# Nanobody substitutions against bacterial D-galactonate dehydratase

Target, bacterial D-galactonate dehydratase (possibly a single domain): MKITKLTTYRLAPRWMFLKVDTDEGISGWGEPVIEGRARSVEAAVHELSEYLIGQDPARINDIWQTLYRGGFYRGGPILMSAISGIDQALWDIKARRSACRSISCLAV

Starting nanobody: QVQLQESGGGLVQAGGSLRLSCAASGGDLSLSIMAWFRQAPGKAREFAAGISIRYGYPDYEDSVKGRFTISRDNAKNTMYLQMNSLKPEDTAVYYCAAFDIEAGGGDDDDEDDWYWGKGTQVTVSS

Predicted complex (target, then binder):
């Protein structure tokens, strides 16, 4: 399973949803949001997406550490909001993948 | 279809408190946001407060910030609005609304893409 696309959705000034698509028809969702900085967090998500495309979404801890250590200033509220939203989406993929192991889930 | 049932409205004196509830039922309850909108007499309906369901991120209109607190109980599919320090200008019909990002595809403030309750009246007397 590989990550194929990241899509951000801005709703109202303060909510943002992140969809992380895979090559196996499973997607995960995260909320990379910080009050008043949605555009900055969105830009950070898309900059980090260049690393994520083609990665195995199951490598959650390795991805998190790579994204965290890849910044010049480790941490900060904008970068950490972007990483948190990505992490949430990867955990969501894992949960949905586990729930979809039944053949009835694949029939939908 | 998703159905929203508001409760907890009523008459209160200025400076008083009310707690609104909105219970979601029916359909696939994979909701992304639940929110309160309000409509004062002769005015357009406007956003008051909302919360993301999965991670609980709140948002508030500036005129209610610090006075209203939104929360949710995911086990009951219920959202709450604690309204403190109520003012006469808070008098409105309060509508529960819900949005499913997976179904809606991420369109912005188009109210036609939201599920809506019937509303509950809040009246704040001076």
């Amino acid at each position: 399973m590989k990550i194929t696309k990241l899509t951000t959705y801005r709703l109202a000034p303060r909510w943002m949803f992140l969809k992380v698509d895979t090559d196996e028809g499973i997607s995960g969702w995260g909320e990379p949001v910080i009050e008043g900085r949605a555009r900055s967090v969105e830009a950070a998500v898309h900059e980090l997406s260049e690393y994520l495309i083609g990665q195995d979404p199951a490598r959650i801890n390795d991805i998190w550490q790579t994204l965290y250590r890849g910044g010049f200033y480790r941490g900060g509220p904008i970068l950490m909001s972007a990483i948190s939203g990505i992490d949430q989406a990867l955990w969501d993929i894992k949960a949905r993948r586990s729930a979809c192991r039944s053949i009835s889930c694949l029939a939908v | 279809q998703v159905q929203l049932q508001e409760s907890g409205g009523g008459l209160v004196q200025a400076g008083g408190s009310l707690r609104l509830s909105c219970a979601a039922s029916g359909g696939d309850l994979s909701l992304s946001i639940m929110a309160w909108f309000r409509q004062a007499p002769g005015k357009a309906r406007e956003f008051a407060a909302g919360i993301s369901i999965r991670y609980g991120y709140p948002d508030y209109e500036d005129s209610v910030k610090g006075r209203f607190t939104i929360s949710r109980d995911n086990a009951k599919n219920t959202m709450y609005l604690q309204m403190n320090s109520l003012k006469p200008e808070d008098t409105a019909v309060y509508y529960c609304a819900a949005f499913d990002i997976e179904a809606g595809g991420g369109d912005d403030d188009d109210e036609d893409d939201w599920y809506w309750g019937k509303g509950t009246q809040v009246t704040v007397s001076s």

All structures and outcomes here came from computation, and no affinity was measured. Residues are numbered sequentially along each chain, without an antibody numbering scheme.

## The site

In the starting model, the target offered a hydrophobic strand surface made of Y9, L11, W15, F17 and W29. The nanobody covered it with S32 and I33 of CDR1, framework F47, and F99, I101 and E102 of CDR3. Its CDR2 faced a more polar region, including target E31 in a loop and Q88 and D92 in a helix. Salt bridges reached target R14, E35, D92 and R96.

Each step altered the template, meaning the best design up to that point, and was compared with it.

## Step 1: Y55->H + I101->V

Relative to the template, Y55->H + I101->V was predicted to disfavor complex formation. In CDR2, H55 lay against target E31 and Q88, as tyrosine had. In CDR3, V101 kept target F17 and W29 but exchanged Y9 for L11. Both side chains were smaller and may have buried less surface. The starting design remained the template.

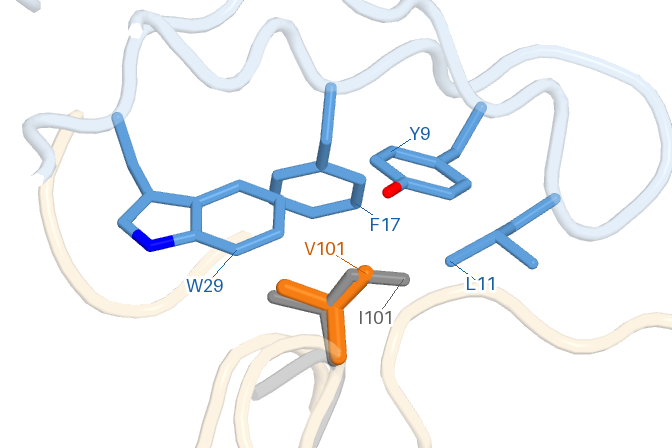
I101->V beside target Y9, L11, F17 and W29, with the old side chain gray, the new one orange and target residues blue. Throughout, dashed lines are the polar contacts of just the one model drawn; the text counts only contacts that most of the models share.

## Step 2: I51->Y + F99->K

In a word, the prediction for I51->Y + F99->K was worse, and by a wide margin. I51 in CDR2 had only grazed target W15, while F99 in CDR3 had rested on target L11. The variant could not be placed reliably, so its contacts were unknown. A charge beside leucine could be costly, as could a bulky ring at 51. Neither was kept.

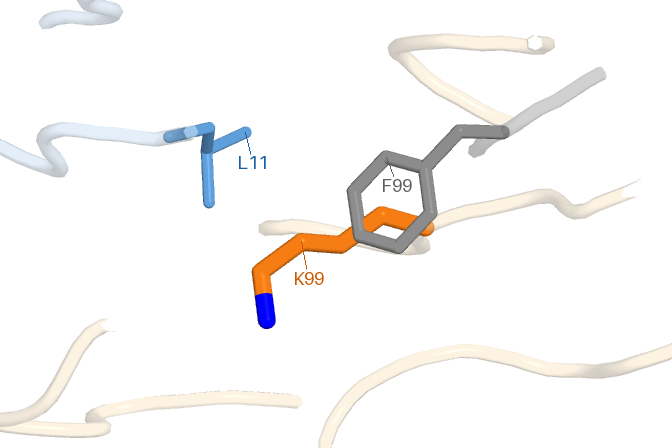
F99->K shown with target L11.

## Step 3: P58->T + D107->P + D109->F

P58->T + D107->P + D109->F brought a predicted gain in complex formation. Neither CDR3 aspartate had made a stable contact. Now F109 lay on target Y9 and L11, and P107 brushed target Y9 and R10. Position 58 in CDR2 stayed out of contact. Binder F99 also gained target F17 and binder W114 gained L11, although binder Y57 lost a backbone hydrogen bond to W15.

Replacing carboxylates with nonpolar rings plausibly let CDR3 cover more of the hydrophobic strand, though no substitution was tested alone. All three entered the template.

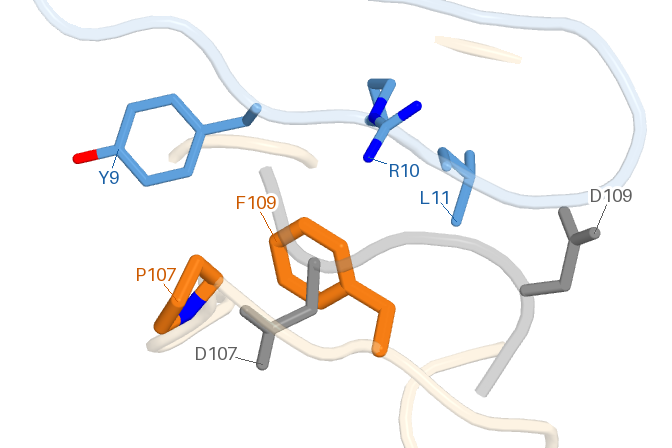
D109->F and D107->P near target Y9, R10 and L11, with the old binder overlaid on the new pose.

## Step 4: S52->G + Y57->F

The model suggested that S52->G + Y57->F left affinity far lower than before. Each removed a CDR2 hydroxyl. S52 had hydrogen-bonded to target E31, and Y57 to target Q88. G52 merely grazed target W15, while F57 kept V33 and added W15. The added packing apparently could not replace the polar contacts, and the pair was dropped.

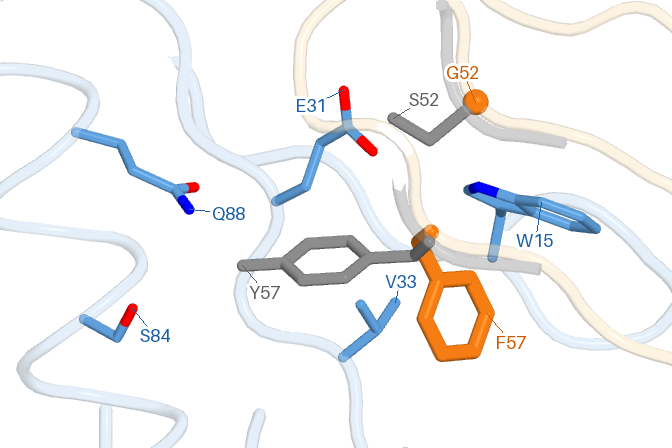
Y57->F and S52->G among target W15, E31, V33, S84 and Q88.

## Step 5: I101->V + W114->P

I101->V + W114->P appeared to disfavor the modelled complex strongly. V101 again lost target Y9. W114 in CDR3 had covered target L11 and W15, whereas proline made no lasting contact. Binder S32 and F99 lost target F17, and F109 lost Y9, although L31 gained target W29 and P107 settled on Y9. Losing a large ring while constraining the backbone may have unsettled the neighboring loops. The template stood.

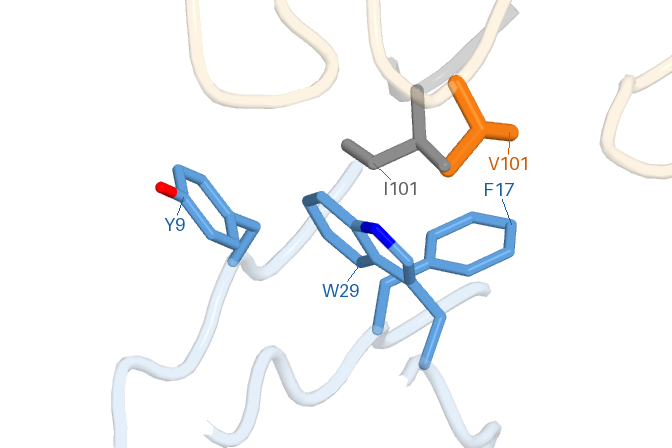
I101->V beside target Y9, F17 and W29.

## Step 6: I33->V + Y57->L

The computed verdict on I33->V + Y57->L was worse. V33 in CDR1 retained target W15 and F17 and added L11. L57 lost tyrosine's hydrogen bond to target Q88 and only skimmed W15, E31 and V33 of the target. Position 57 therefore seemed the likelier cause, consistent with step 4. Both were discarded.

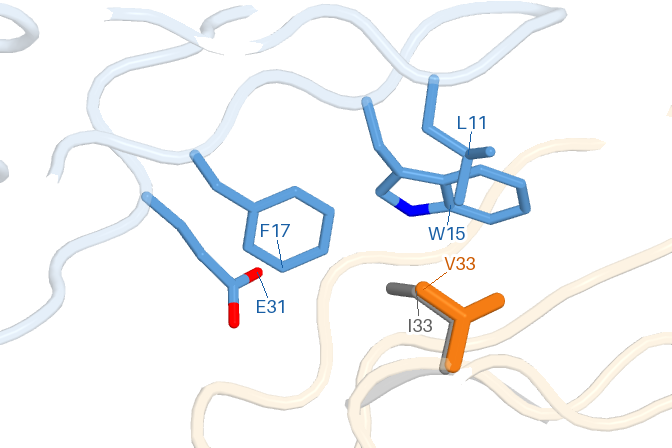
I33->V with target L11, W15, F17 and E31.

## Step 7: S32->T + G50->P

The predicted consequence of S32->T + G50->P was a large loss. T32 in CDR1 gave up serine's contact with target F17. P50 in CDR2 pressed against target W15, which glycine had hardly reached. Elsewhere, binder Y57 lost target V33, I101 lost Y9, and E102 lost W29. Proline may have distorted the start of CDR2, or the branched threonine may have fitted poorly. Neither was retained.

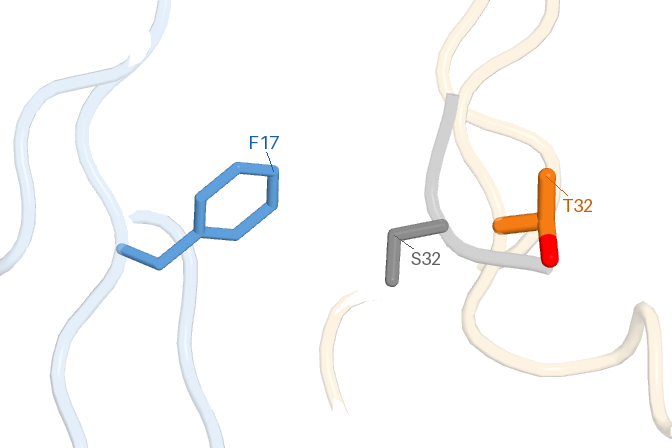
S32->T next to target F17.

## Step 8: I33->L + F99->Y

Modelling put affinity lower after I33->L + F99->Y. L33 kept target W15 and Y99 kept target L11, but both lost F17. Binder S52 gained target W15, while Y57 lost target V33. Even these conservative changes in branching and polarity seemed to spoil the fit around target F17, and the template was unchanged.

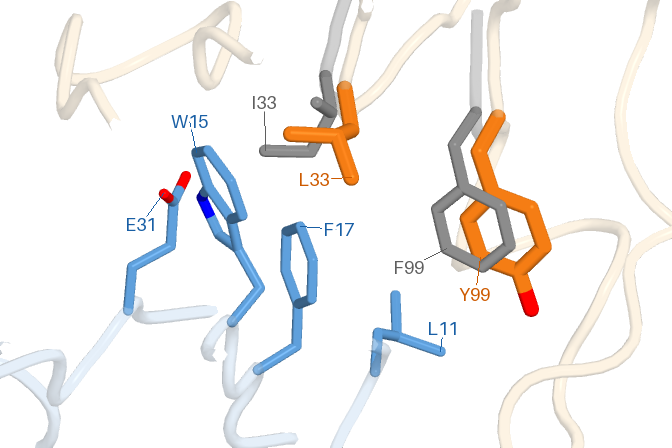
I33->L and F99->Y with target L11, W15, F17 and E31.

## Step 9: L29->D + W114->Y

Compared with the template, L29->D + W114->Y was predicted to favor complex formation. Position 29 in CDR1 had no stable contact as either residue. Y114 gave up target W15 but kept L11 and hydrogen-bonded to the backbone of target A12. Binder P107 gained packing on target Y9 and a backbone-to-backbone hydrogen bond with R10. Binder Y55 gained target G30, while D59 stopped packing against R14.

Tyrosine probably suited this strand edge by offering both a ring and a hydroxyl, though an indirect contribution from D29 could not be excluded. Both joined the template.

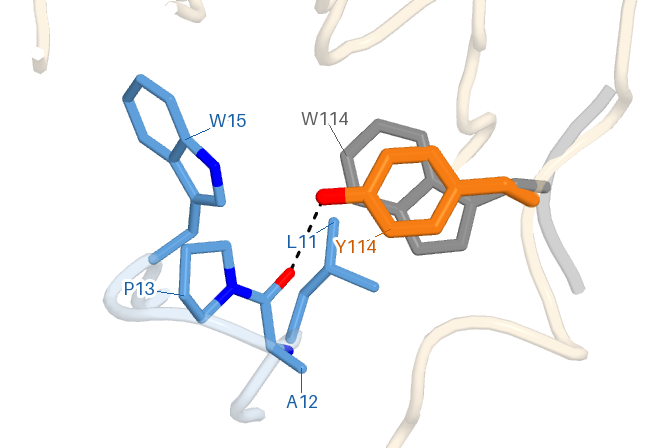
W114->Y beside target L11, A12, P13 and W15.

## Step 10: S32->D + G50->P + G105->D

S32->D + G50->P + G105->D came out much worse in the prediction. D32 still met target F17, putting a carboxylate against an aromatic ring. P50 again pressed on target W15, and D105 in CDR3 lost glycine's faint contact with target Y9. Binder F47 gained target R14 and Y57 gained W15. However, binder Y55 lost target G30 and its hydrogen bond to the W29 backbone, and P107 lost Y9.

Proline at 50, shared with step 7, was a suspect but was never isolated. The set was rejected.

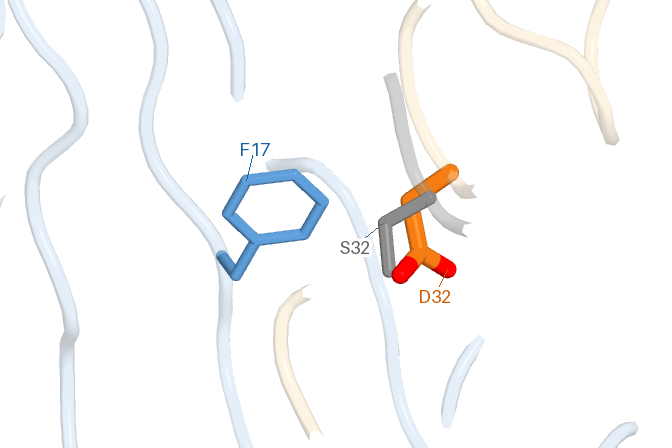
S32->D against target F17.

## Step 11: G105->A + P107->S + D108->Q

G105->A + P107->S + D108->Q made no clear difference to predicted complex formation. In CDR3, A105 and S107 lost their contacts with target Y9, but S107 preserved the backbone hydrogen bond with target R10. Q108 grazed R10 just as aspartate had. These side chains seemed to matter little so long as the backbone pairing held. The template was retained.

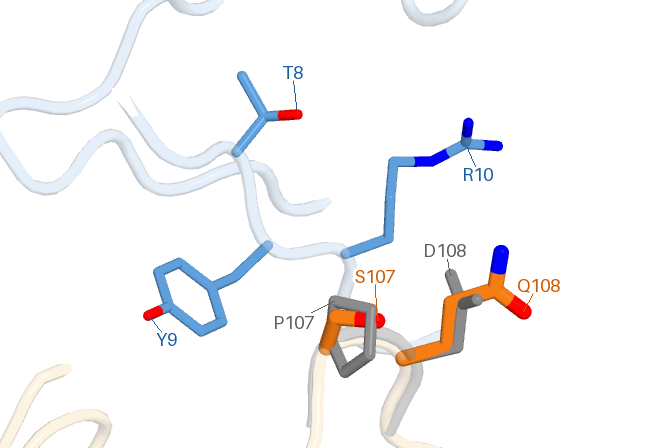
P107->S and D108->Q along target T8, Y9 and R10.

## Step 12: S32->W + I33->M + P107->Y

The model pointed to lower affinity for S32->W + I33->M + P107->Y. W32 kept target F17 and reached W29, while M33 kept L11 and W15 but lost F17. Y107 added target T7 to proline's contacts. Binder E102, however, lost both target W29 and its salt bridge with R96. The tryptophan may have crowded it away from W29. None of these went forward.

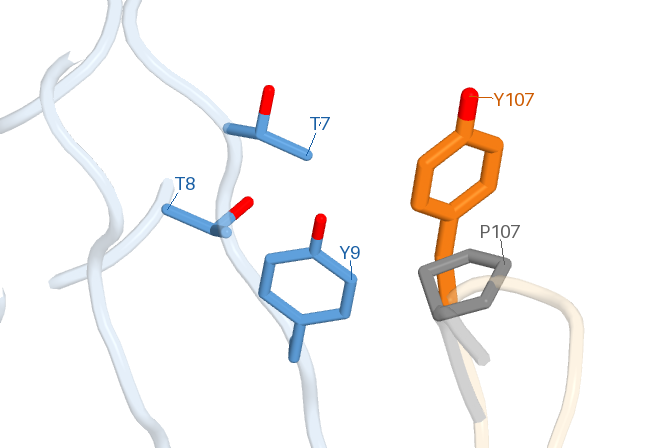
P107->Y near target T7, T8 and Y9.

## Step 13: S32->P + Y57->S + F109->L

Against the template, S32->P + Y57->S + F109->L was predicted to disfavor the complex heavily. P32 left target F17 and only brushed E31. S57 hydrogen-bonded to target E31 but lost Q88. L109 still covered target Y9 and L11, yet lacked the backbone hydrogen bonds F109 had made with R10 and A12. Binder Y55 also lost target G30, and E102 lost W29 and R96. With all three CDRs disturbed, no single cause stood out, and the variant was dropped.

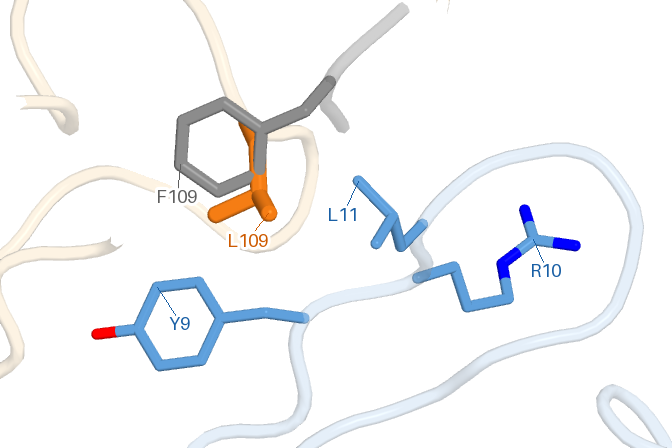
F109->L with target Y9, R10 and L11.

## Step 14: I101->L + E102->L + P107->L

Summed up in a word, the forecast for I101->L + E102->L + P107->L was worse. L101 and L107 reproduced their predecessors' contacts. L102 still lay on target W29 but could not form a salt bridge with target R96. That missing charge pair was the most evident explanation, although the other leucines may have contributed. The template stayed.

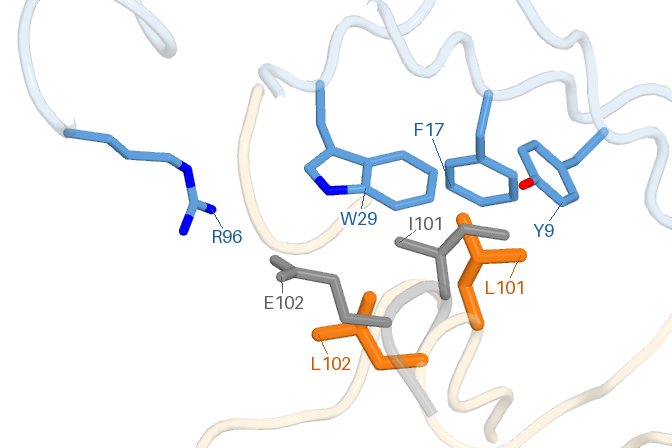
I101->L and E102->L among target Y9, F17, W29 and R96.

## Step 15: F109->W + Y114->Q

F109->W + Y114->Q produced a large predicted loss. W109 contacted target L11 and A12 and hydrogen-bonded to the A12 backbone, but lost Y9 and the backbone pairing with R10 and A12. Q114 kept none of tyrosine's contacts. Binder Y55 lost target W29 and G30, and F99 lost F17. New contacts from binder S52 to target W15, and from D59 and D62 to R14, apparently did not offset the poorer CDR3 fit. Both were discarded.

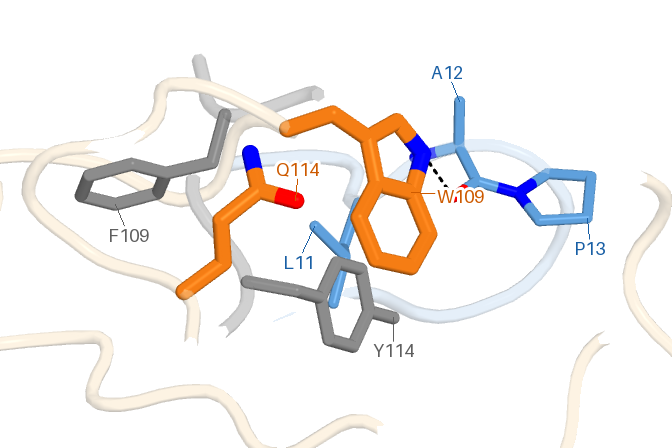
F109->W and Y114->Q near target L11, A12 and P13, with the old binder overlaid on the new pose.

## Step 16: Y55->F + T58->Y + P107->I

The model indicated reduced affinity for Y55->F + T58->Y + P107->I. F55 lay against target W29, G30, E31 and Q88 but lost the hydrogen bond to the W29 backbone. Y58 remained out of contact, I107 matched proline's contacts, and binder F47 gained target R14 and W15. The missing hydroxyl at 55 was the likeliest cost. The template was left as it was.

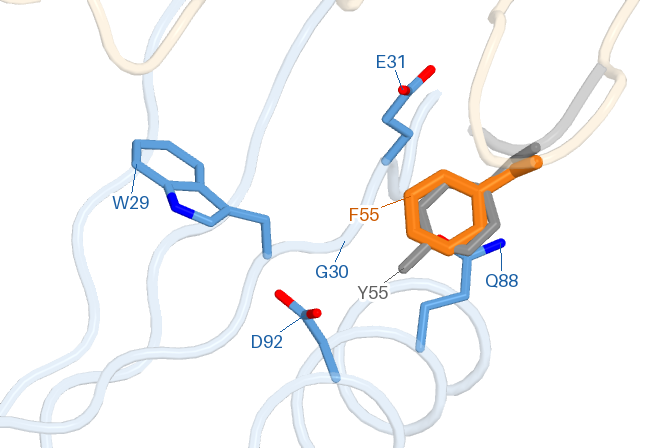
Y55->F among target W29, G30, E31, Q88 and D92.

## The resulting design

The best design was the one from step 9, carrying L29->D + P58->T + D107->P + D109->F + W114->Y. It was predicted to be far better than the start, with a confidently modelled interface.

Its sequence: QVQLQESGGGLVQAGGSLRLSCAASGGDDSLSIMAWFRQAPGKAREFAAGISIRYGYTDYEDSVKGRFTISRDNAKNTMYLQMNSLKPEDTAVYYCAAFDIEAGGGPDFDEDDYYWGKGTQVTVSS

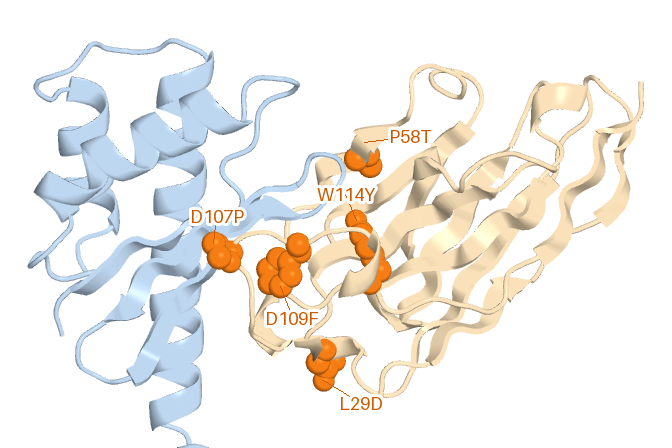
The whole final complex, with the target pale blue, the binder pale orange and side chains that differ from the start as orange spheres.

## What this target wants from a binder

The predictions favored closely fitted nonpolar side chains over target Y9, L11, W15, F17 and W29. Binder I33, F99, I101 and F109 supplied these, with a small serine at 32. At the strand edge, they favored CDR3 backbone pairing from positions 107 and 109 to target R10 and A12, together with tyrosine at 114.

Around that core, the preferred design had hydroxyls on binder S52, Y55 and Y57, which bonded to target E31, the W29 backbone and Q88, respectively. It also paired binder E102 with target R96, R54 with D92, K65 with E35, and D59 and E61 with R14, though of these only E102 was varied.

Because substitutions always came in groups, the cautions for individual positions are inferences. The predictions argued against removing the CDR2 hydroxyls or the charge at 102, placing charge at 32 or 99, introducing proline at 32, 50 or 114, and resizing the side chains at 33, 101 or 109. Positions 105, 107 and 108 appeared more tolerant, provided the backbone pairing survived.